# Reshaping a nanobody against a tRNA-specific adenosine deaminase

The starting nanobody sits against a largely helical face of a tRNA-specific adenosine deaminase from Bacillota. All structures here are modelled, so every effect on binding is a prediction, not a measurement.

Target: MVEKYMKMALLEAKKAYCEDEIPVGCVIVHKNEIIACGYNEKESKNSAIRHAEIVAIEAACGKLGSWRLDDCDLYVTLEPCMMCLGAIIEARIKNVYFGTKNNSEQMYDKIRVKSFVNLIFVNSGSCSKILSDFFVNKRKK

Starting binder: QVQLVESGGALVQPGGSLRLSCAASGFTLSKNRGRWYRQAPGKEREWVAGMGKSGDRISYEDSVKGRFTISRDDARNTVYLQMNSLKPEDTAVYYCNVNKRSKYWGQGTQVTVSS

Here is the predicted structure of the unmutated complex.
């Protein structure tokens, strides 16, 4: 189940890749069903905050008709940044699975973020590779 | 009048090949992304392949990677999907999309793979 949902988040990341966005994808799962998907839309929407997680959270809230997502899990290809983690906590999402680590995660420990949300690393070579491919190709072009 | 016209769908045997075309009119394709979707009976439309504006950021859904190839001909203002080693599960109506999310959809082209 976890691998299945991470593969679906990776599918969203592939869409971002094709749109010249940093390839991050996200899915939100409710009662063993994907209810929302999102991928990075910063460049395409000229929006500093439209990360994959924000897009997916807003769609999930719309789908359920509620701001609360406390029966939901979130799967994302890259470890959430501070902004997205804040949004995840505000939405009451308890479990977050991520496919690749964010090198600037040390801030999480300083603000005790893990007392509010479970961050679960799902080591995914495919999530790491799509990111590295994106940045290698960007330097060539 | 912005239009997208998909063509090239047919009935084909498993293992066969087809080339789908998506001809754009009313705008210039060379500065737009190319995307292919498909919708099987009773299922939601699913993304199949995508191509960035410069033609260099190409990605595929896992089940078609290695069998399908997206390409673009700017002189003909057309996006293509070359489909090889077709399987019955590839049976669907195929749609192209060339702008950001959901603005311009064509009528689609039917691909049927059966023995």
């Amino acid at each position: 189940m976890v691998e299945k949902y991470m593969k679906m988040a990776l599918l969203e990341a592939k869409k971002a890749y094709c749109e010249d966005e940093i390839p991050v994808g996200c899915v939100i799962v409710h009662k063993n069903e994907i209810i929302a998907c999102g991928y990075n839309e910063k460049e395409s929407k000229n929006s500093a905050i439209r990360h994959a997680e924000i897009v997916a959270i807003e769609a999930a809230c719309g789908k359920l008709g509620s701001w609360r997502l406390d029966d939901c899990d979130l799967y994302v290809t890259l470890e959430p940044c501070m902004m997205c983690l804040g949004a995840i906590i505000e939405a009451r999402i308890k479990n977050v699975y991520f496919g690749t680590k964010n090198n600037s995660e040390q801030m999480y420990d300083k603000i005790r973020v893990k007392s509010f949300v479970n961050l679960i690393f799902v080591n995914s070579g495919s999530c790491s590779k799509i990111l590295s491919d994106f940045f290698v190709n960007k330097r060539k072009k | 009048q912005v239009q997208l016209v998909e063509s090239g769908g047919a009935l084909v045997q498993p293992g066969g090949s087809l080339r789908l075309s998506c001809a754009a009119s009313g705008f210039t394709l060379s500065k737009n992304r190319g995307r292919w979707y498909r919708q099987a009976p009773g299922k939601e439309r699913e993304w199949v392949a995508g191509m960035g504006k410069s033609g260099d950021r190409i990605s595929y859904e896992d089940s078609v990677k290695g069998r399908f190839t997206i390409s673009r001909d700017d002189a003909r203002n057309t996006v293509y999907l070359q489909m090889n080693s077709l399987k019955p599960e590839d049976t669907a109506v195929y749609y192209c999309n060339v702008n950001k999310r959901s603005k311009y959809w064509g009528q689609g082209t039917q691909v049927t793979v059966s023995s």

Numbering is sequential along each chain, not an antibody scheme. The binder's framework lies along target L11, K14 and K15, CDR1 meets target E19, and CDR2 reaches target Y17, D20, F134 and K141. Each step is compared with the reference, the best design so far.

## Step 1: R to G at position 35, R to G at 57, S to N at 59

Problem: Binder R35 forms a salt bridge with target E19. R57 bridges to target D20 and rests against Y17 and F134, while S59 touches target K14. Are these changes predicted to harm or help the complex?

Solution: They harm it greatly, and the model finds no reliable pose. Removing two arginines from an acidic patch is a plausible cause.

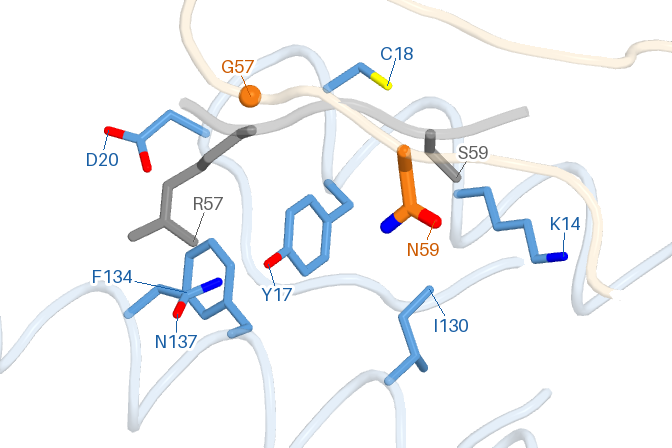
Changes at binder positions 57 and 59 near target K14, Y17 and D20, with old side chains gray, new ones orange and target residues blue. Only one of the repeated predictions is pictured each time, with dashes for its possible hydrogen bonds; some don't hold up in repeat predictions, and the text doesn't count them.

## Step 2: G to L at position 50, G to W at 52

Problem: Both CDR2 glycines graze target C18. Would this variant be predicted to bind any differently?

Solution: Yes, far more weakly, with no dependable placement. There is probably too little room beside C18 for this much bulk.

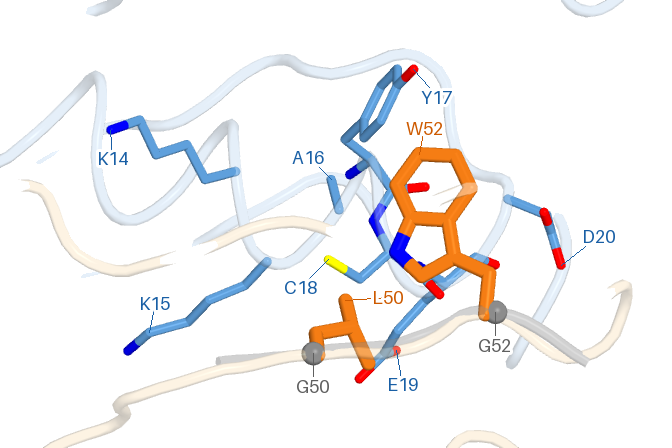
Binder L50 and W52 overlaid on the reference pose near target C18.

## Step 3: G to S at position 52, R to P at 57

Problem: Binder G52 brushes target C18, and R57 engages target Y17, D20 and F134. What affinity change is expected?

Solution: A large decrease, without a settled pose. Proline cannot replace arginine's charge or reach and may distort the backbone, though serine's share is not separated here.

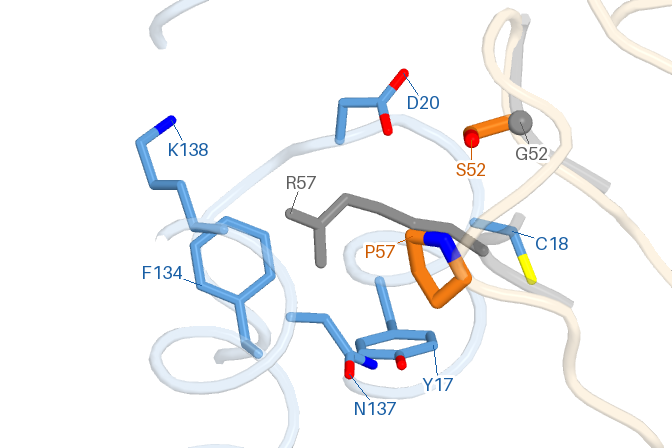
Binder S52 and P57 overlaid on the reference pose near target C18, D20 and F134.

## Step 4: R to Q at position 33, G to Q at 50

Problem: Binder R33 lies against target E19 and hydrogen-bonds to its backbone, while G50 skims target C18. A basic question, but what do these changes do to predicted affinity?

Solution: They reduce it sharply, leaving the pose uncertain. Crowding at position 50 would fit step 2, but either change could contribute.

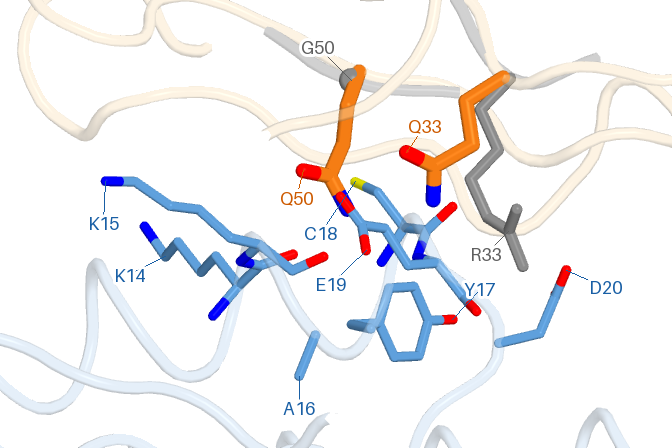
Binder Q33 and Q50 overlaid on the reference pose near target C18 and E19.

## Step 5: R to V at position 33, S to R at 54

Problem: Binder R33 holds target E19, while S54 in CDR2 has no lasting contact. Is this pair harmful or helpful in the model?

Solution: Very helpful, and it becomes the reference. V33 still rests on E19, without the hydrogen bond. R54 gains a salt bridge to target D20, although it nears the like-charged K141. The new charge pair, the compact valine or both may be responsible.

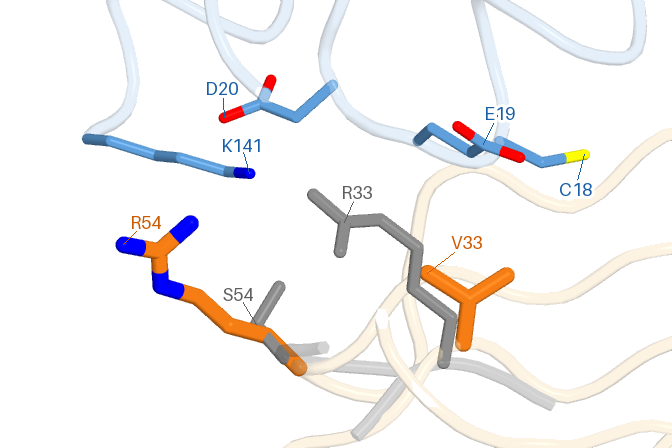
Binder V33 and R54 near target E19, D20 and K141.

## Step 6: G to S at position 52, D to N at 56, K to R at 100

Problem: Binder G52 grazes target C18, D56 pairs with target K141, and K100 in CDR3 has no steady partner. Would modelled binding differ?

Solution: Essentially no, so the reference stays. S52 makes a backbone-to-backbone hydrogen bond with C18, and N56 loses the salt bridge. R100 bridges to target E19 and E41 and hydrogen-bonds to Y39 and S44. The contacts do not explain why so much brings no gain.

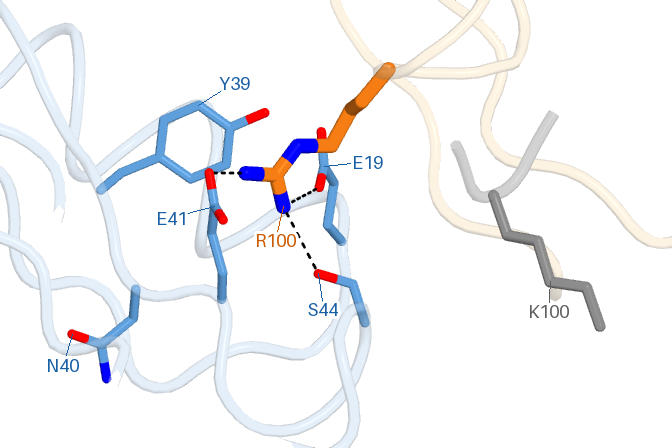
K to R at binder position 100 near target E19, Y39, E41 and S44, with the old binder overlaid on the new pose.

## Step 7: R to L at position 35, S to T at 59

Problem: Binder R35 pairs with target E19, and S59 lies against target K14. What is the expected affinity change?

Solution: A large decrease. T59 keeps K14 and adds target Y17, but L35 makes no stable contact. The missing salt bridge is the likelier cause.

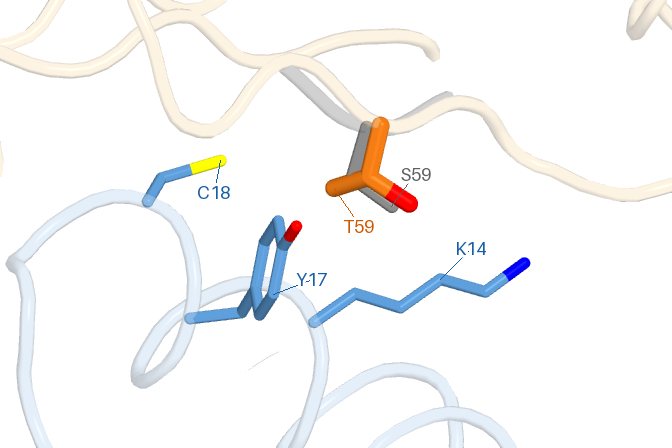
S to T at binder position 59 near target K14 and Y17.

## Step 8: R to K at position 35, G to M at 50, S to Q at 59

Problem: Binder R35, G50 and S59 meet target E19, C18 and K14, respectively. Simply put, what happens to predicted affinity?

Solution: It falls steeply, and no trustworthy pose emerges. Lysine keeps the charge, so its shorter reach or the added bulk at 50 and 59 may be to blame.

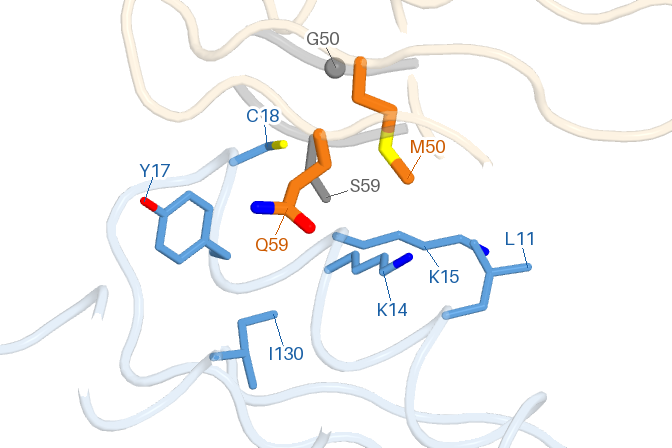
Binder M50 and Q59 near target K14, Y17 and C18.

## Step 9: G to S at position 52, D to H at 56

Problem: Binder G52 brushes target C18, and D56 bridges to target K141. Are these changes predicted to harm or help?

Solution: Neither, and they are not kept. S52 lightly touches target C18 and D20, and H56 just reaches D20. The K141 salt bridge appears dispensable.

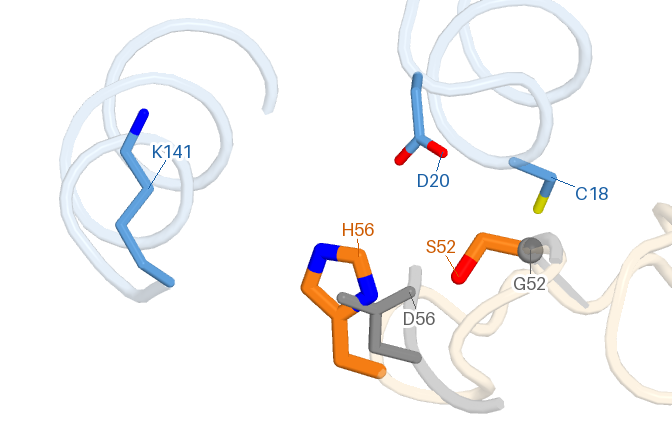
Binder S52 and H56 near target C18, D20 and K141.

## Step 10: G to W at position 52, D to W at 56

Problem: Binder G52 again starts beside target C18, with D56 paired to target K141. Would this variant be expected to bind differently?

Solution: Yes, far more weakly, with no reliable pose. As in step 2, tryptophan probably overfills a space that accepts serine, and W56 may add to the crowding.

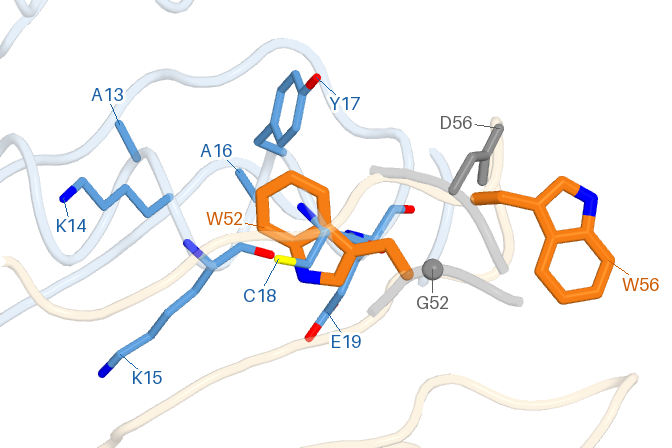
Binder W52 and W56 overlaid on the reference pose near target Y17, C18 and E19.

## Step 11: D to N at position 56, S to R at 102

Problem: Binder D56 bridges to target K141, while S102 in CDR3 has no regular contact. What affinity change is expected?

Solution: None to speak of, so the reference stands. Neither new residue engages the target, again suggesting that the K141 bridge adds little.

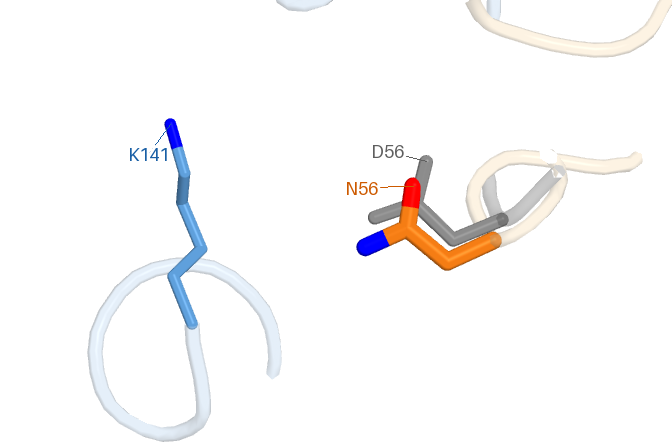
D to N at binder position 56 near target K141.

## Step 12: G to P at position 50, R to Q at 57

Problem: Binder G50 skims target C18. R57 lies on target Y17 and F134, bridges to D20 and now hydrogen-bonds to the F134 backbone. Forgive the plain question, but what do these changes do to modelled affinity?

Solution: They reduce it greatly, and the pose becomes unreliable. Proline may strain the backbone, while glutamine gives up the charge facing D20.

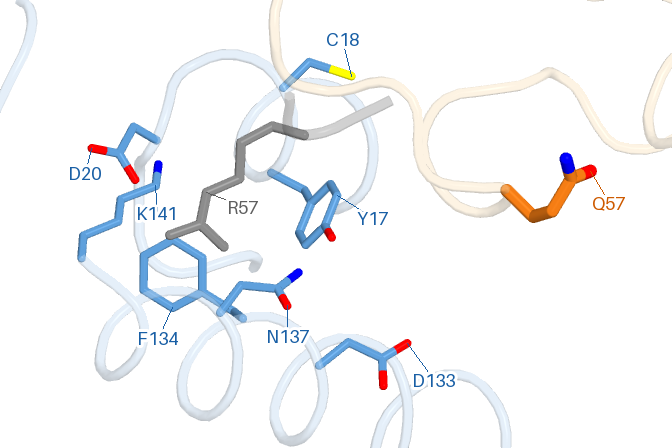
Binder Q57 overlaid on the reference pose near target Y17, D20 and F134.

## Step 13: G to S at position 52, D to N at 56, S to G at 102

Problem: Binder G52 grazes target C18, D56 pairs with target K141, and S102 is unengaged. Is this combination predicted to be harmful or helpful?

Solution: Roughly neutral, and it is set aside. S52 again bonds backbone to backbone with C18, N56 brushes target N137, and G102 stays free. The gained and lost contacts may be minor or may cancel.

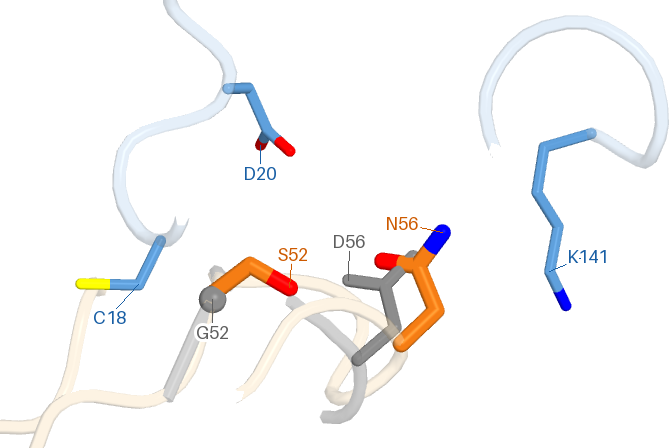
Binder S52 and N56 near target C18, D20 and K141.

## Step 14: R to K at position 54, R to Q at 57, S to R at 102

Problem: Binder R54 and R57 both bridge to target D20, R57 also covers target Y17 and F134, and S102 has no partner. Would predicted binding differ?

Solution: Yes, it is weaker. K54 loses D20 but stays near the positive target K141. Q57 hydrogen-bonds to D20 and the Y17 backbone but leaves F134, and R102 finds nothing. Losing both salt bridges probably matters most.

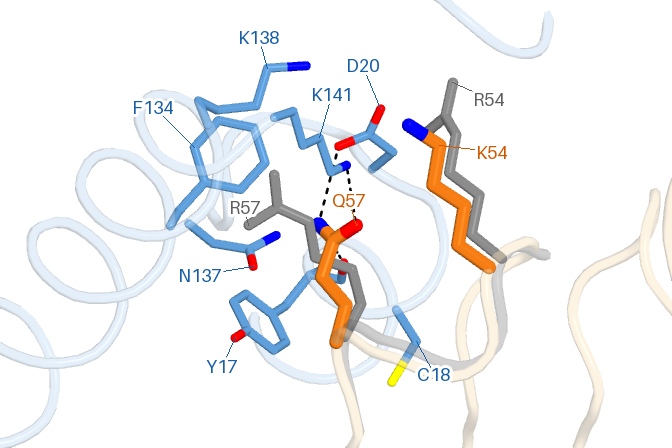
Binder K54 and Q57 near target Y17, D20, F134 and K141.

## Step 15: G to S at position 52, D to N at 56, N to K at 99

Problem: Binder G52 brushes target C18, D56 bridges to target K141, and N99 in CDR3 makes no lasting contact. What is the expected affinity change?

Solution: An increase, making this the new reference. S52 forms its backbone bond with C18, and N56 grazes target N137 and K141. K99 lies against target E19, forms a salt bridge with it and hydrogen-bonds to Y39. Since the other two changes appear in neutral steps 6 and 13, K99 is the likely source, though it is never tried alone.

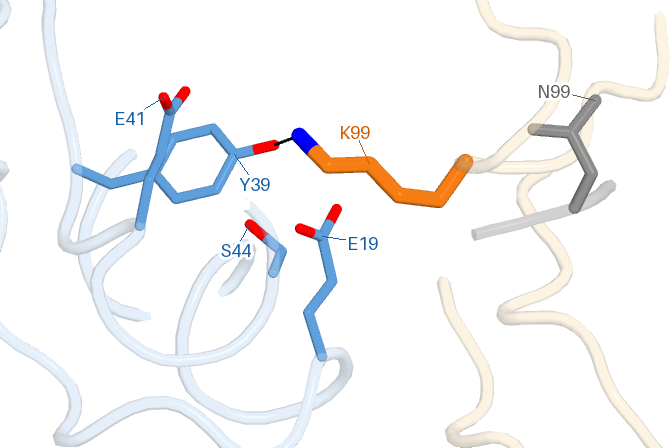
N to K at binder position 99 near target E19 and Y39.

## The final design

The best design carries the changes from steps 5 and 15: V33, S52, R54, N56 and K99. It is predicted to bind far better than the start, with moderate confidence in the interface. R54 now rests on target K141 and no longer bridges to D20.

Final binder: QVQLVESGGALVQPGGSLRLSCAASGFTLSKNVGRWYRQAPGKEREWVAGMSKRGNRISYEDSVKGRFTISRDDARNTVYLQMNSLKPEDTAVYYCNVKKRSKYWGQGTQVTVSS

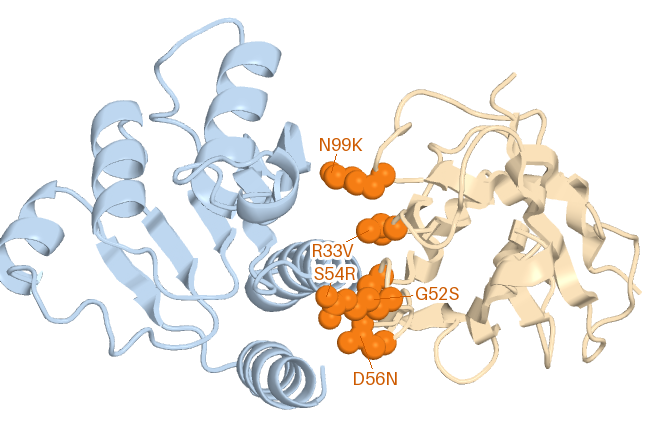
The final complex, with the target pale blue, the binder pale orange and changed side chains as orange spheres.

## What this target wants

The predictions favor long, positive side chains facing target E19 and D20. Binder R35 and K99 pair with E19, with V33 packed alongside. R57 pairs with D20 while lying across target Y17, F134 and N137. Binder W47, S59, Y60, E61 and D62 supply packing and polar contacts along the target's L11 to K15 stretch.

Beside target C18, the models favor small residues: glycine at binder position 50, and glycine or serine at 52. Position 56 accepts asparagine or histidine, and 102 appears indifferent. Avoid bulk near C18 and the replacement of R35 or R57: every such variant is predicted to bind more weakly, although each carries other changes too.